User: The target is a PTS EIIA type-4 domain-containing protein from Sulfobacillus.

Target sequence: MTGILLVSHSKQLAEGLAQLLHGVAGEDLLIETVGGMKTLGVDATMVLEGVDDLTDLGCTTILIFGDLGSAFLAAETARDLMQGSVDIRVVDAPFVEGSLAACMVLSMGSSAEEAITAAEEAYQIRKR

Starting binder sequence: PSAEFVEALLDFVIRHLEAGGGPVSASFDEEYNRVKREFAADEEVDDAELFREMDALIDRRIPDPELRRQAKKAVAQALAMRMLMGPGAR

Structure prediction before any mutation:
């Protein structure tokens, strides 16, 4: 089962994105949020707590999206600290567009790999 | 979205997959706009609602598990791409 972890300096931004993803892609999606970034060590610990929450819900693969570079670094740090004990994928994709594309394909039964590909491809899509 | 609009889009997806065509996403926007002009010309279509309705319709109409999986993947990818694009780009 694939879970979504949204990491942002702003908890409200991450929670707003979670609401958007549930509203578009389905309420059954397993989504957790991490926000209020402080220092790298504290930030990585908060990411690990979000990972634990998702694994407690039965997730075996976790896709992590970050809004800014510090969120991405915290996610990478948390992944490295886990040393492969959980399948953690820090997805290099736009925070909103990438997570939306991933969630839409996951909700219709696609694999985590297909969701990552959809998310990464969002960098190629212009609004105009 | 109207039932006729949703059914017409799914008919396109099924025909495209059965014909062995290329990625549905390559022609989906053109077909979407054509079908909208025919069945929903004056309506604002909520693509999120369309996504949910197409998911439900695929489950109801496609008993073959493999075709159902292919249709869901194609629809999800095409609608995701469409939602990421601005209205002027579609």
């Amino acid at each position: 089962m694939t879970g979504i972890l949204l990491v942002s300096h702003s908890k409200q931004l991450a929670e707003g994105l979670a609401q958007l993803l549930h509203g578009v892609a389905g309420e059954d999606l397993l989504i957790e949020t991490v926000g209020g970034m402080k220092t790298l060590g504290v930030d990585a610990t908060m990411v690990l707590e979000g990972v634990d929450d998702l694994t407690d819900l039965g997730c075996t693969t976790i896709l992590i999206f970050g809004d800014l570079g510090s969120a991405f670094l915290a996610a990478e740090t948390a992944r490295d600290l886990m040393q492969g004990s959980v399948d953690i994928r820090v997805v290099d994709a736009p925070f909103v567009e990438g997570s939306l594309a991933a969630c839409m394909v996951l909700s219709m039964g696609s694999s985590a790999e297909e969701a990552i590909t959809a998310a990464e491809e969002a960098y190629q899509i212009r609004k105009r | 979205p109207s039932a006729e609009f949703v059914e017409a889009l799914l008919d396109f997806v099924i025909r495209h997959l059965e014909a062995g065509g290329g990625p549905v996403s390559a022609s989906f926007d053109e077909e979407y706009n054509r079908v909208k002009r025919e069945f929903a010309a004056d309506e604002e279509v909520d693509d999120a609602e369309l996504f949910r309705e197409m998911d439900a319709l695929i489950d109801r109409r496609i008993p073959d598990p493999e075709l159902r999986r292919q249709a869901k993947k194609a629809v999800a990818q095409a609608l995701a791409m469409r939602m990421l694009m601005g209205p002027g780009a579609r």

Advisor: The structures and binding effects discussed here are all computed, not measured.

User: Is R52D in the binder something I'd regret ordering, binding-wise?

Advisor: Probably; predicted binding gets far worse. R52, on the binder's helix 3, hydrogen-bonds to the backbone of target G23, while the variant has no reliable bound arrangement. Aspartate is short and cannot donate a hydrogen bond as arginine does, which may contribute. The starting design remains the template, the best so far and the base for each mutation.

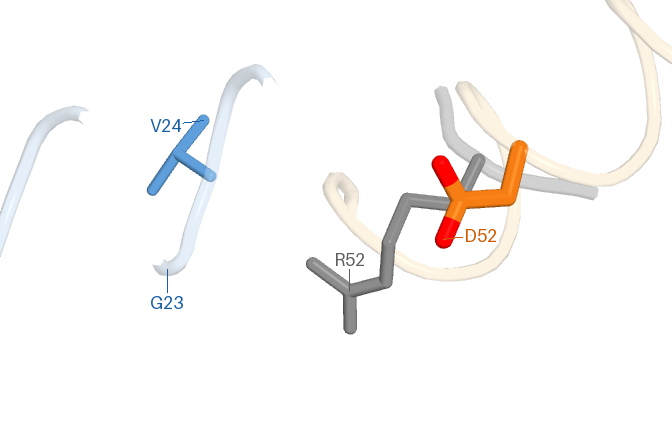
R52D beside target G23 and V24, with the old side chain gray, the new one orange and target residues blue. In every panel, a dashed line is a polar contact in that particular model; a bond that most other predictions lack is treated as absent in the text.

User: How does A48Y look for binding?

Advisor: Poor; modelled binding deteriorates sharply. A48 on helix 3 rests against target V24, and with tyrosine the binder's placement becomes uncertain. The ring probably needs more room than this close contact allows.

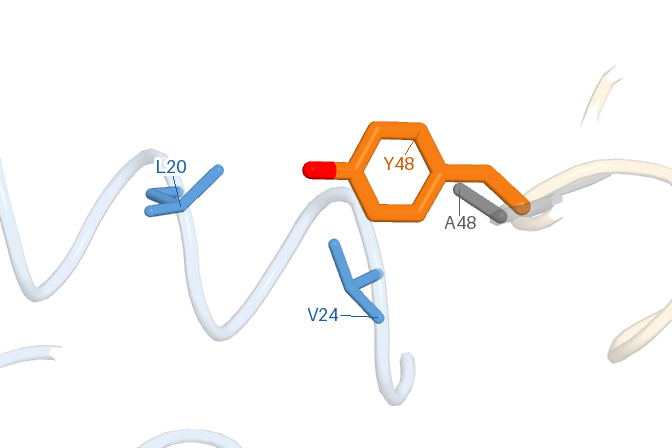
A48Y with target L20 and V24.

User: Does L84K make this a weaker binder of the target?

Advisor: Yes, much weaker in the prediction. L84 on helix 4 lies against target E97, A122 and I125, whereas the lysine variant finds no dependable fit. Despite the nearby glutamate, burying a charge in this largely nonpolar spot is likely costly.

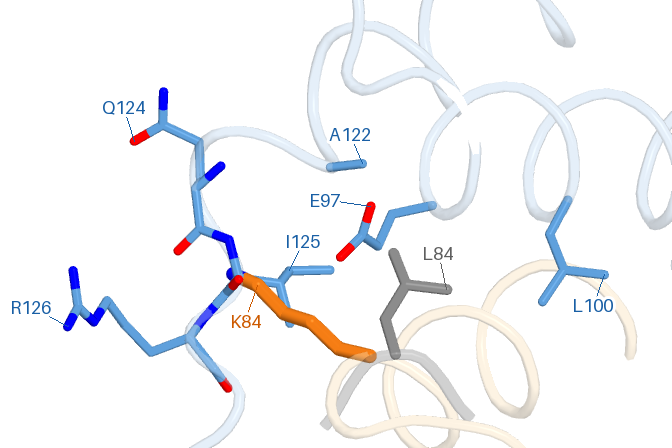
L84K overlaid on the template's pose, with target residues including E97, A122 and I125.

User: Would I regret ordering K72L?

Advisor: Probably; binding is expected to be far worse. K72 on helix 4 leans on target M108, and leucine leaves the complex poorly defined. A nonpolar residue might seem a natural partner for methionine, but lysine's long, unbranched chain may fit where a branched one cannot.

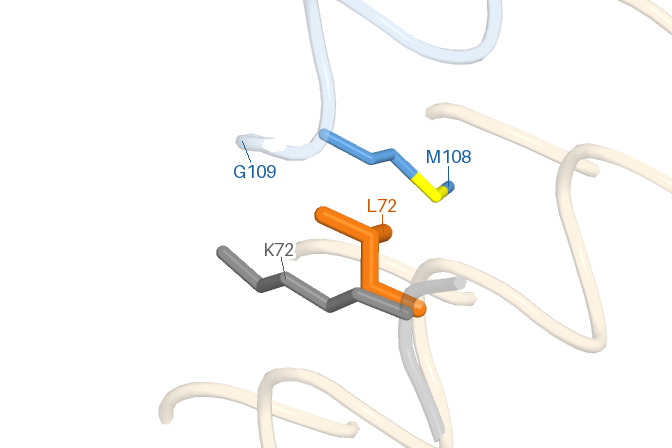
K72L overlaid on the template's pose, near target M108 and G109.

User: How does A80I look for binding?

Advisor: Unremarkable, with predicted binding about unchanged, so the template stays. Both residues reach from helix 4 to target A101 and M104. However, binder A76 loses target V105 and M108, and binder K73 stops packing against target E114. Those losses may offset any benefit of the added bulk.

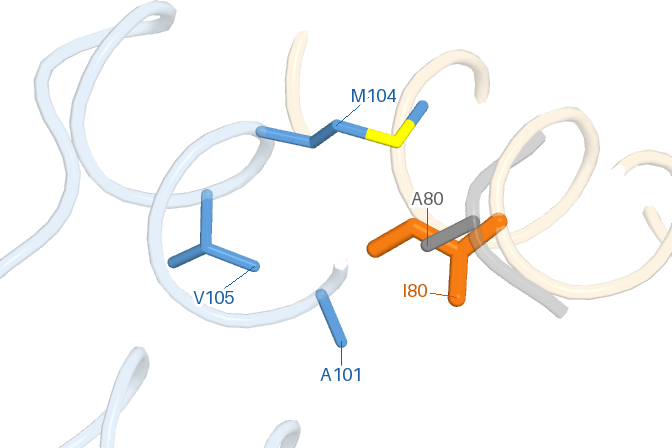
A80I with target A101, M104 and V105.

User: Does R52G weaken the binder?

Advisor: Yes, it is predicted to bind more weakly. The hydrogen bond to the backbone of target G23 disappears, and glycine makes no lasting contact in its place. It may also loosen helix 3. The setback is smaller than with aspartate, suggesting that a negative charge here carries its own cost.

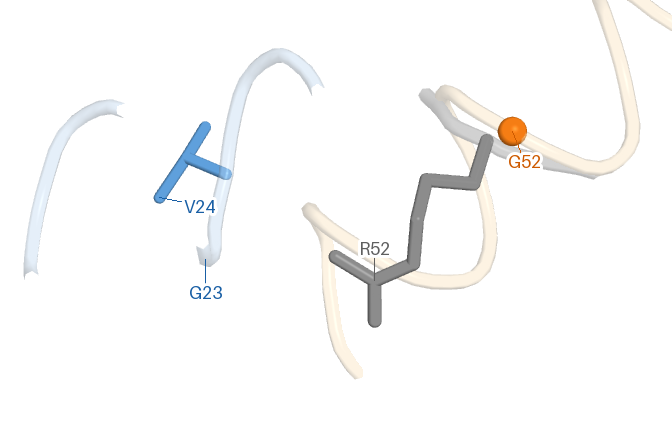
R52G beside target G23 and V24.

User: Is K73G a mutation I'd regret ordering?

Advisor: Probably; computed binding gets worse. K73 on helix 4 lies against target E114 and forms a salt bridge with it, while glycine only grazes target S110. Removing the side chain sacrifices contact and probably makes the helix less stable.

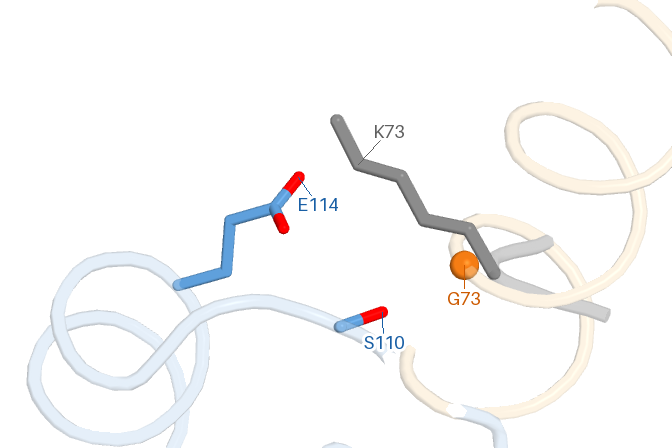
K73G with target S110 and E114.

User: How does L84D look for binding?

Advisor: Poor; predicted binding falls steeply. Leucine's fit against target E97, A122 and I125 gives way to an unsettled complex. Aspartate removes nonpolar surface and may repel target E97. Taken with the lysine variant, this suggests that neither charge suits the site.

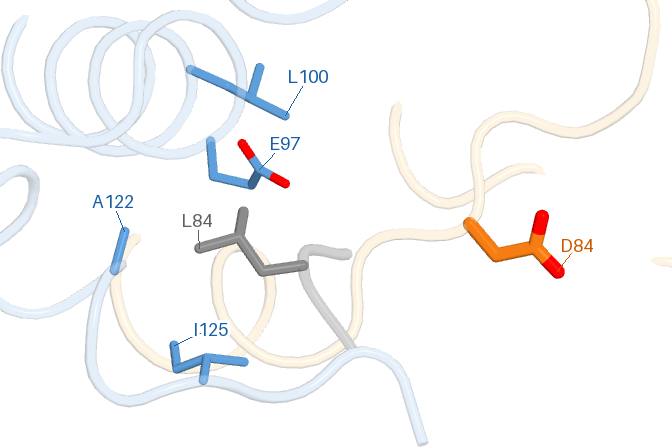
L84D overlaid on the template's pose, among target E97, L100, A122 and I125.

User: Does D55Y make it a weaker binder?

Advisor: Yes, far weaker as modelled. D55 on helix 3 touches target M108, and the tyrosine variant cannot be placed with confidence. Binder F51, K72, V75 and A76 also gather around that methionine, so there may be no space for another ring.

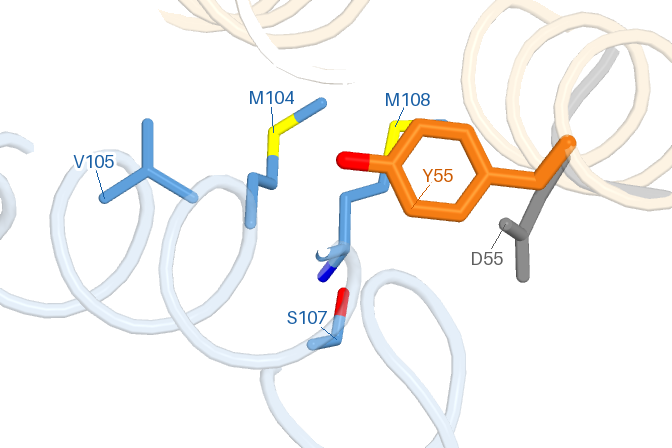
D55Y overlaid on the template's pose, with target M104, V105, S107 and M108.

User: Would I regret ordering A89G, binding-wise?

Advisor: Probably; predicted binding worsens. A89, in the binder's C-terminal loop, rests on target R128, but glycine holds no steady contact. The backbone hydrogen bond between binder G86 and target K127 also goes, plausibly because the tail becomes more flexible.

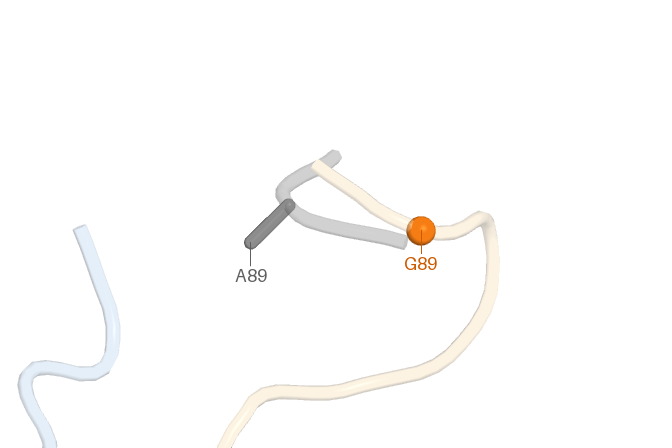
A89G with the old binder overlaid on the new pose and no target residue close enough to draw.

User: How does A76D look for binding?

Advisor: Poor; a large loss is predicted. A76 on helix 4 nestles against target V105 and M108, and the variant lacks a convincing bound position. Aspartate would probably have to shed its water between nonpolar side chains that offer its charge nothing in return.

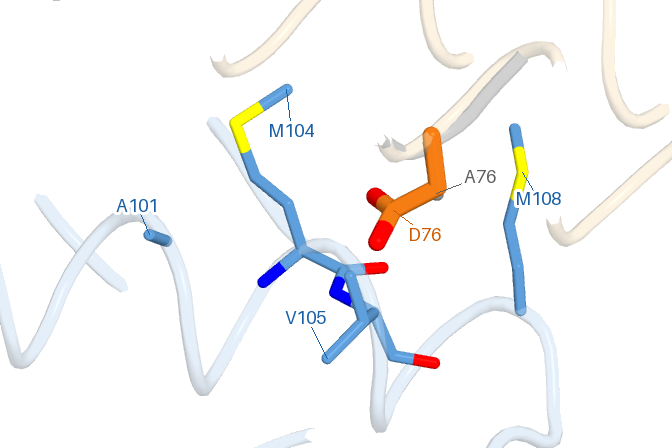
A76D overlaid on the template's pose, facing target A101, M104, V105 and M108.

User: Does K73I weaken binding to the target?

Advisor: No, modelled binding is about the same, and the template is kept. Isoleucine trades the salt bridge and packing with target E114 for contact with target S110, while binder V75 loses target M108. The salt bridge thus seems dispensable if the replacement packs against the target, which glycine hardly does.

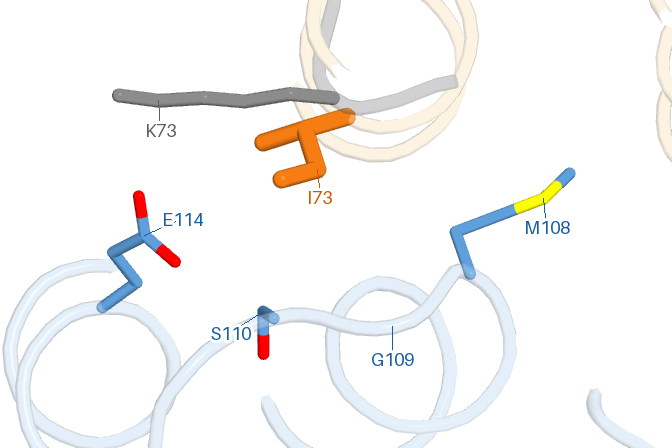
K73I with target M108, G109, S110 and E114.

User: Is L84I something I'd regret ordering?

Advisor: No, it greatly improves predicted binding, and this variant becomes the template. Isoleucine keeps leucine's contacts with target E97 and I125 but drops target A122. Elsewhere, binder F51 gains target S107, while the tail gives up G86's hydrogen bond to target K127 and A89's contact with target R128. A differently shaped nonpolar side chain may seat the helix better, though these contacts do not explain so large a gain.

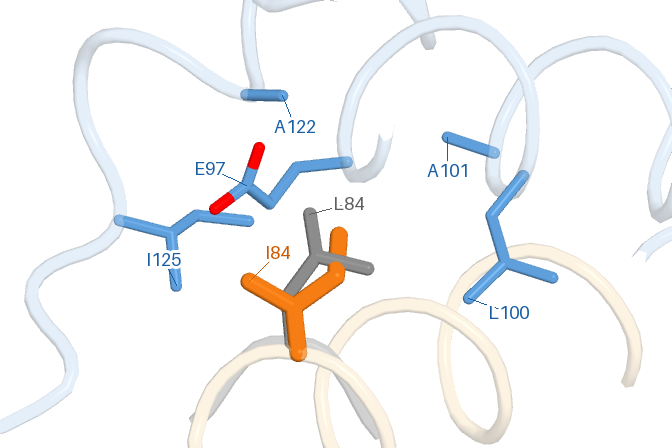
L84I among target E97, L100, A101, A122 and I125.

User: How does D29A look on the L84I template?

Advisor: Unremarkable, with computed binding essentially unchanged. Neither residue at this helix 2 position keeps in touch with the target, which probably explains why removing the charge matters little. The mutation is not carried forward.

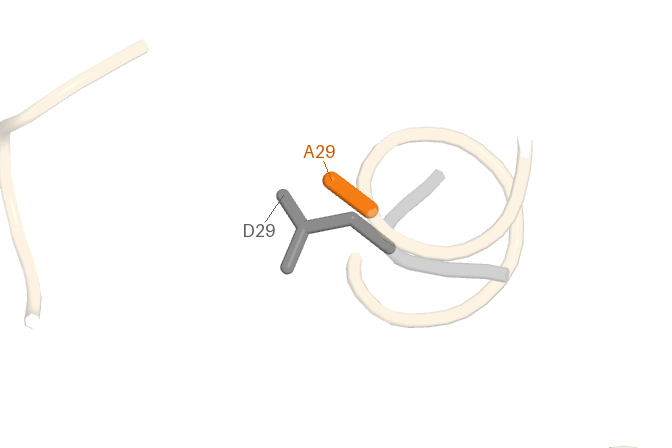
D29A, with no target residue close enough to draw.

User: Does K72V make this a weaker binder?

Advisor: Yes, it is expected to be far weaker. The template's lysine lies against target M108, while the valine variant has no clear way to dock. As with leucine, a shorter, branched side chain seems a poor substitute, though lysine's charge could matter as well as its shape.

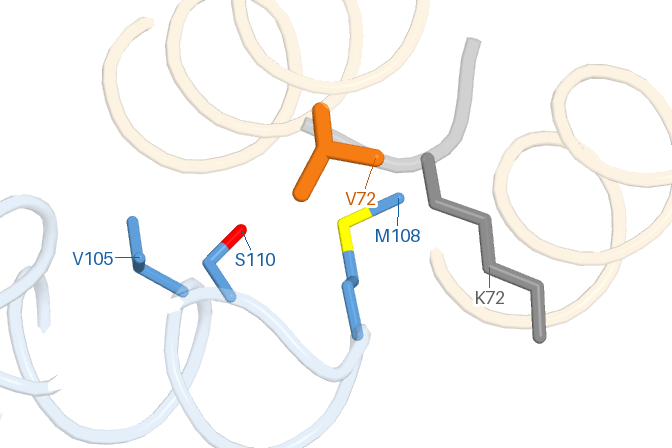
K72V with target V105, M108 and S110.

User: Would I regret ordering A76Y?

Advisor: Probably; predicted binding gets much worse. Alanine's close fit against target V105 and M108 is replaced by an uncertain arrangement. Tyrosine is likely too bulky, and together with the aspartate result this points to a site for something small and nonpolar.

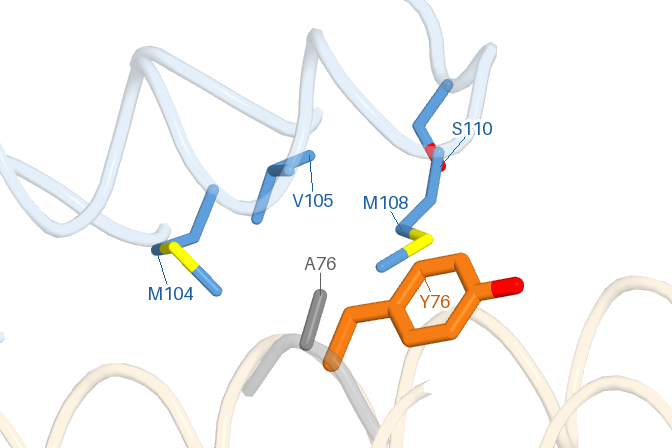
A76Y with target M104, V105, M108 and S110.

User: How does A80V look for binding?

Advisor: Poor; modelled binding deteriorates greatly. Valine still meets target A101 and M104, but binder F51 loses target A25 and S107, and binder K73 no longer packs against target E114. Like isoleucine here, it appears to disturb packing elsewhere. Isoleucine's neutral result comes from the starting design, so the template may matter, but the contacts leave the difference unexplained.

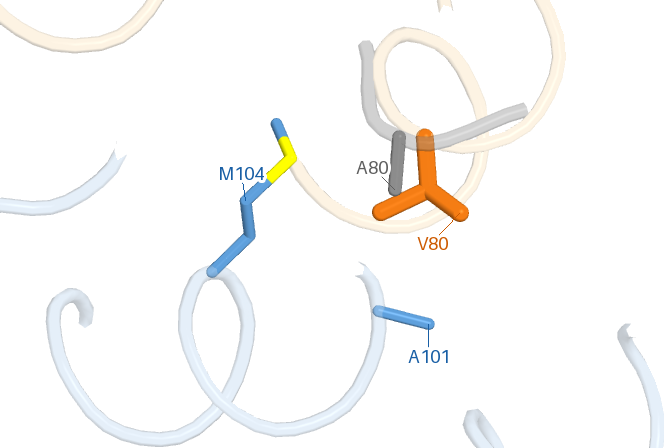
A80V against target A101 and M104.

User: Does K73H make the binder weaker?

Advisor: No, it is predicted to be stronger, so K73H joins L84I in the template. Histidine gives up the salt bridge but stays against target E114, adds packing with target V105 and hydrogen-bonds to target S110. Binder Q77 also gains a hydrogen bond to target E121. A ring that can both pack and hydrogen-bond seems well suited to this partly polar patch.

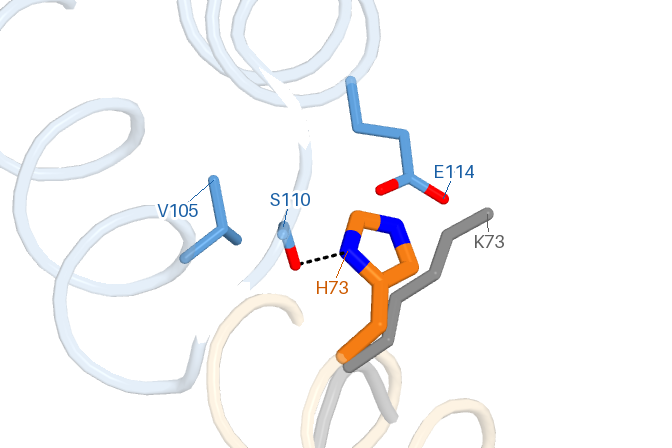
K73H with target V105, S110 and E114.

User: Is Q70R a mutation I'd regret ordering?

Advisor: Not really; predicted binding is about unchanged, and the template keeps Q70. Although this position is on helix 4, neither glutamine nor arginine makes a lasting target contact, so the added charge apparently finds no partner.

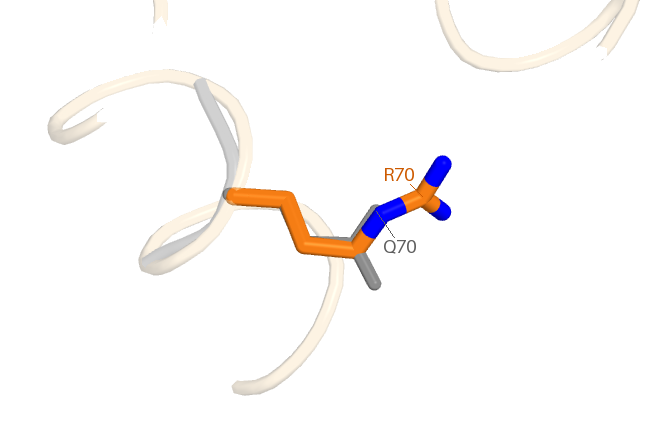
Q70R, with no target residue near enough to show.

User: Which design is best overall?

Advisor: The variant carrying L84I and K73H. It is predicted to bind far better than the starting design, and its interface is modelled with confidence.

Its sequence is: PSAEFVEALLDFVIRHLEAGGGPVSASFDEEYNRVKREFAADEEVDDAELFREMDALIDRRIPDPELRRQAKHAVAQALAMRMIMGPGAR

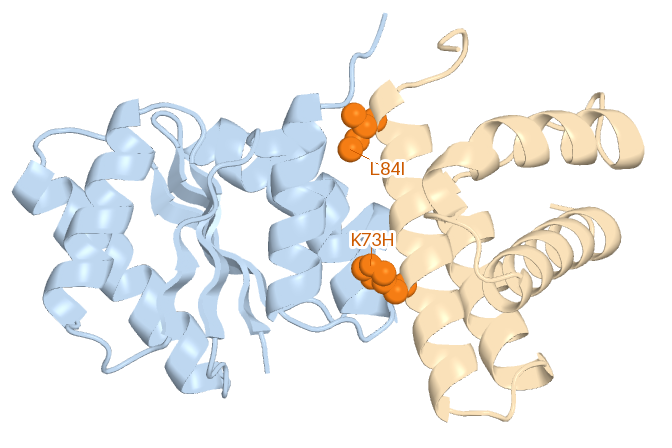
The whole final complex, with the target pale blue, the binder pale orange and the side chains changed by L84I and K73H as orange spheres.

User: What does this target want from a binder?

Advisor: The predictions favor close packing over a nonpolar surface formed by target V24, A101, M104, V105 and M108. Binder F51, D55, K72, V75 and A76 surround target M108, while binder F51, A80 and M83 cover target M104. Farther along helix 4, binder M81, I84 and M85 meet target I125.

On the binder, they favor small alanines at 48 and 76, and alanine is the safest choice at 80. Position 84 prefers a nonpolar side chain, with isoleucine well ahead of leucine, and position 72 prefers lysine to leucine or valine. Among the polar contacts, they favor arginine at 52 and histidine at 73. The final model also pairs binder R69 with target E114 and binder Q77 with target E121, though no variant tests either binder residue.

The predictions argue against large rings at binder positions 48, 55 and 76, aspartate at 52 and 76, either charge at 84, and glycine at 52, 73 or, in the starting design, 89. Even swaps between similar side chains deserve checking on the current template, since a small change in shape can shift contacts across the interface.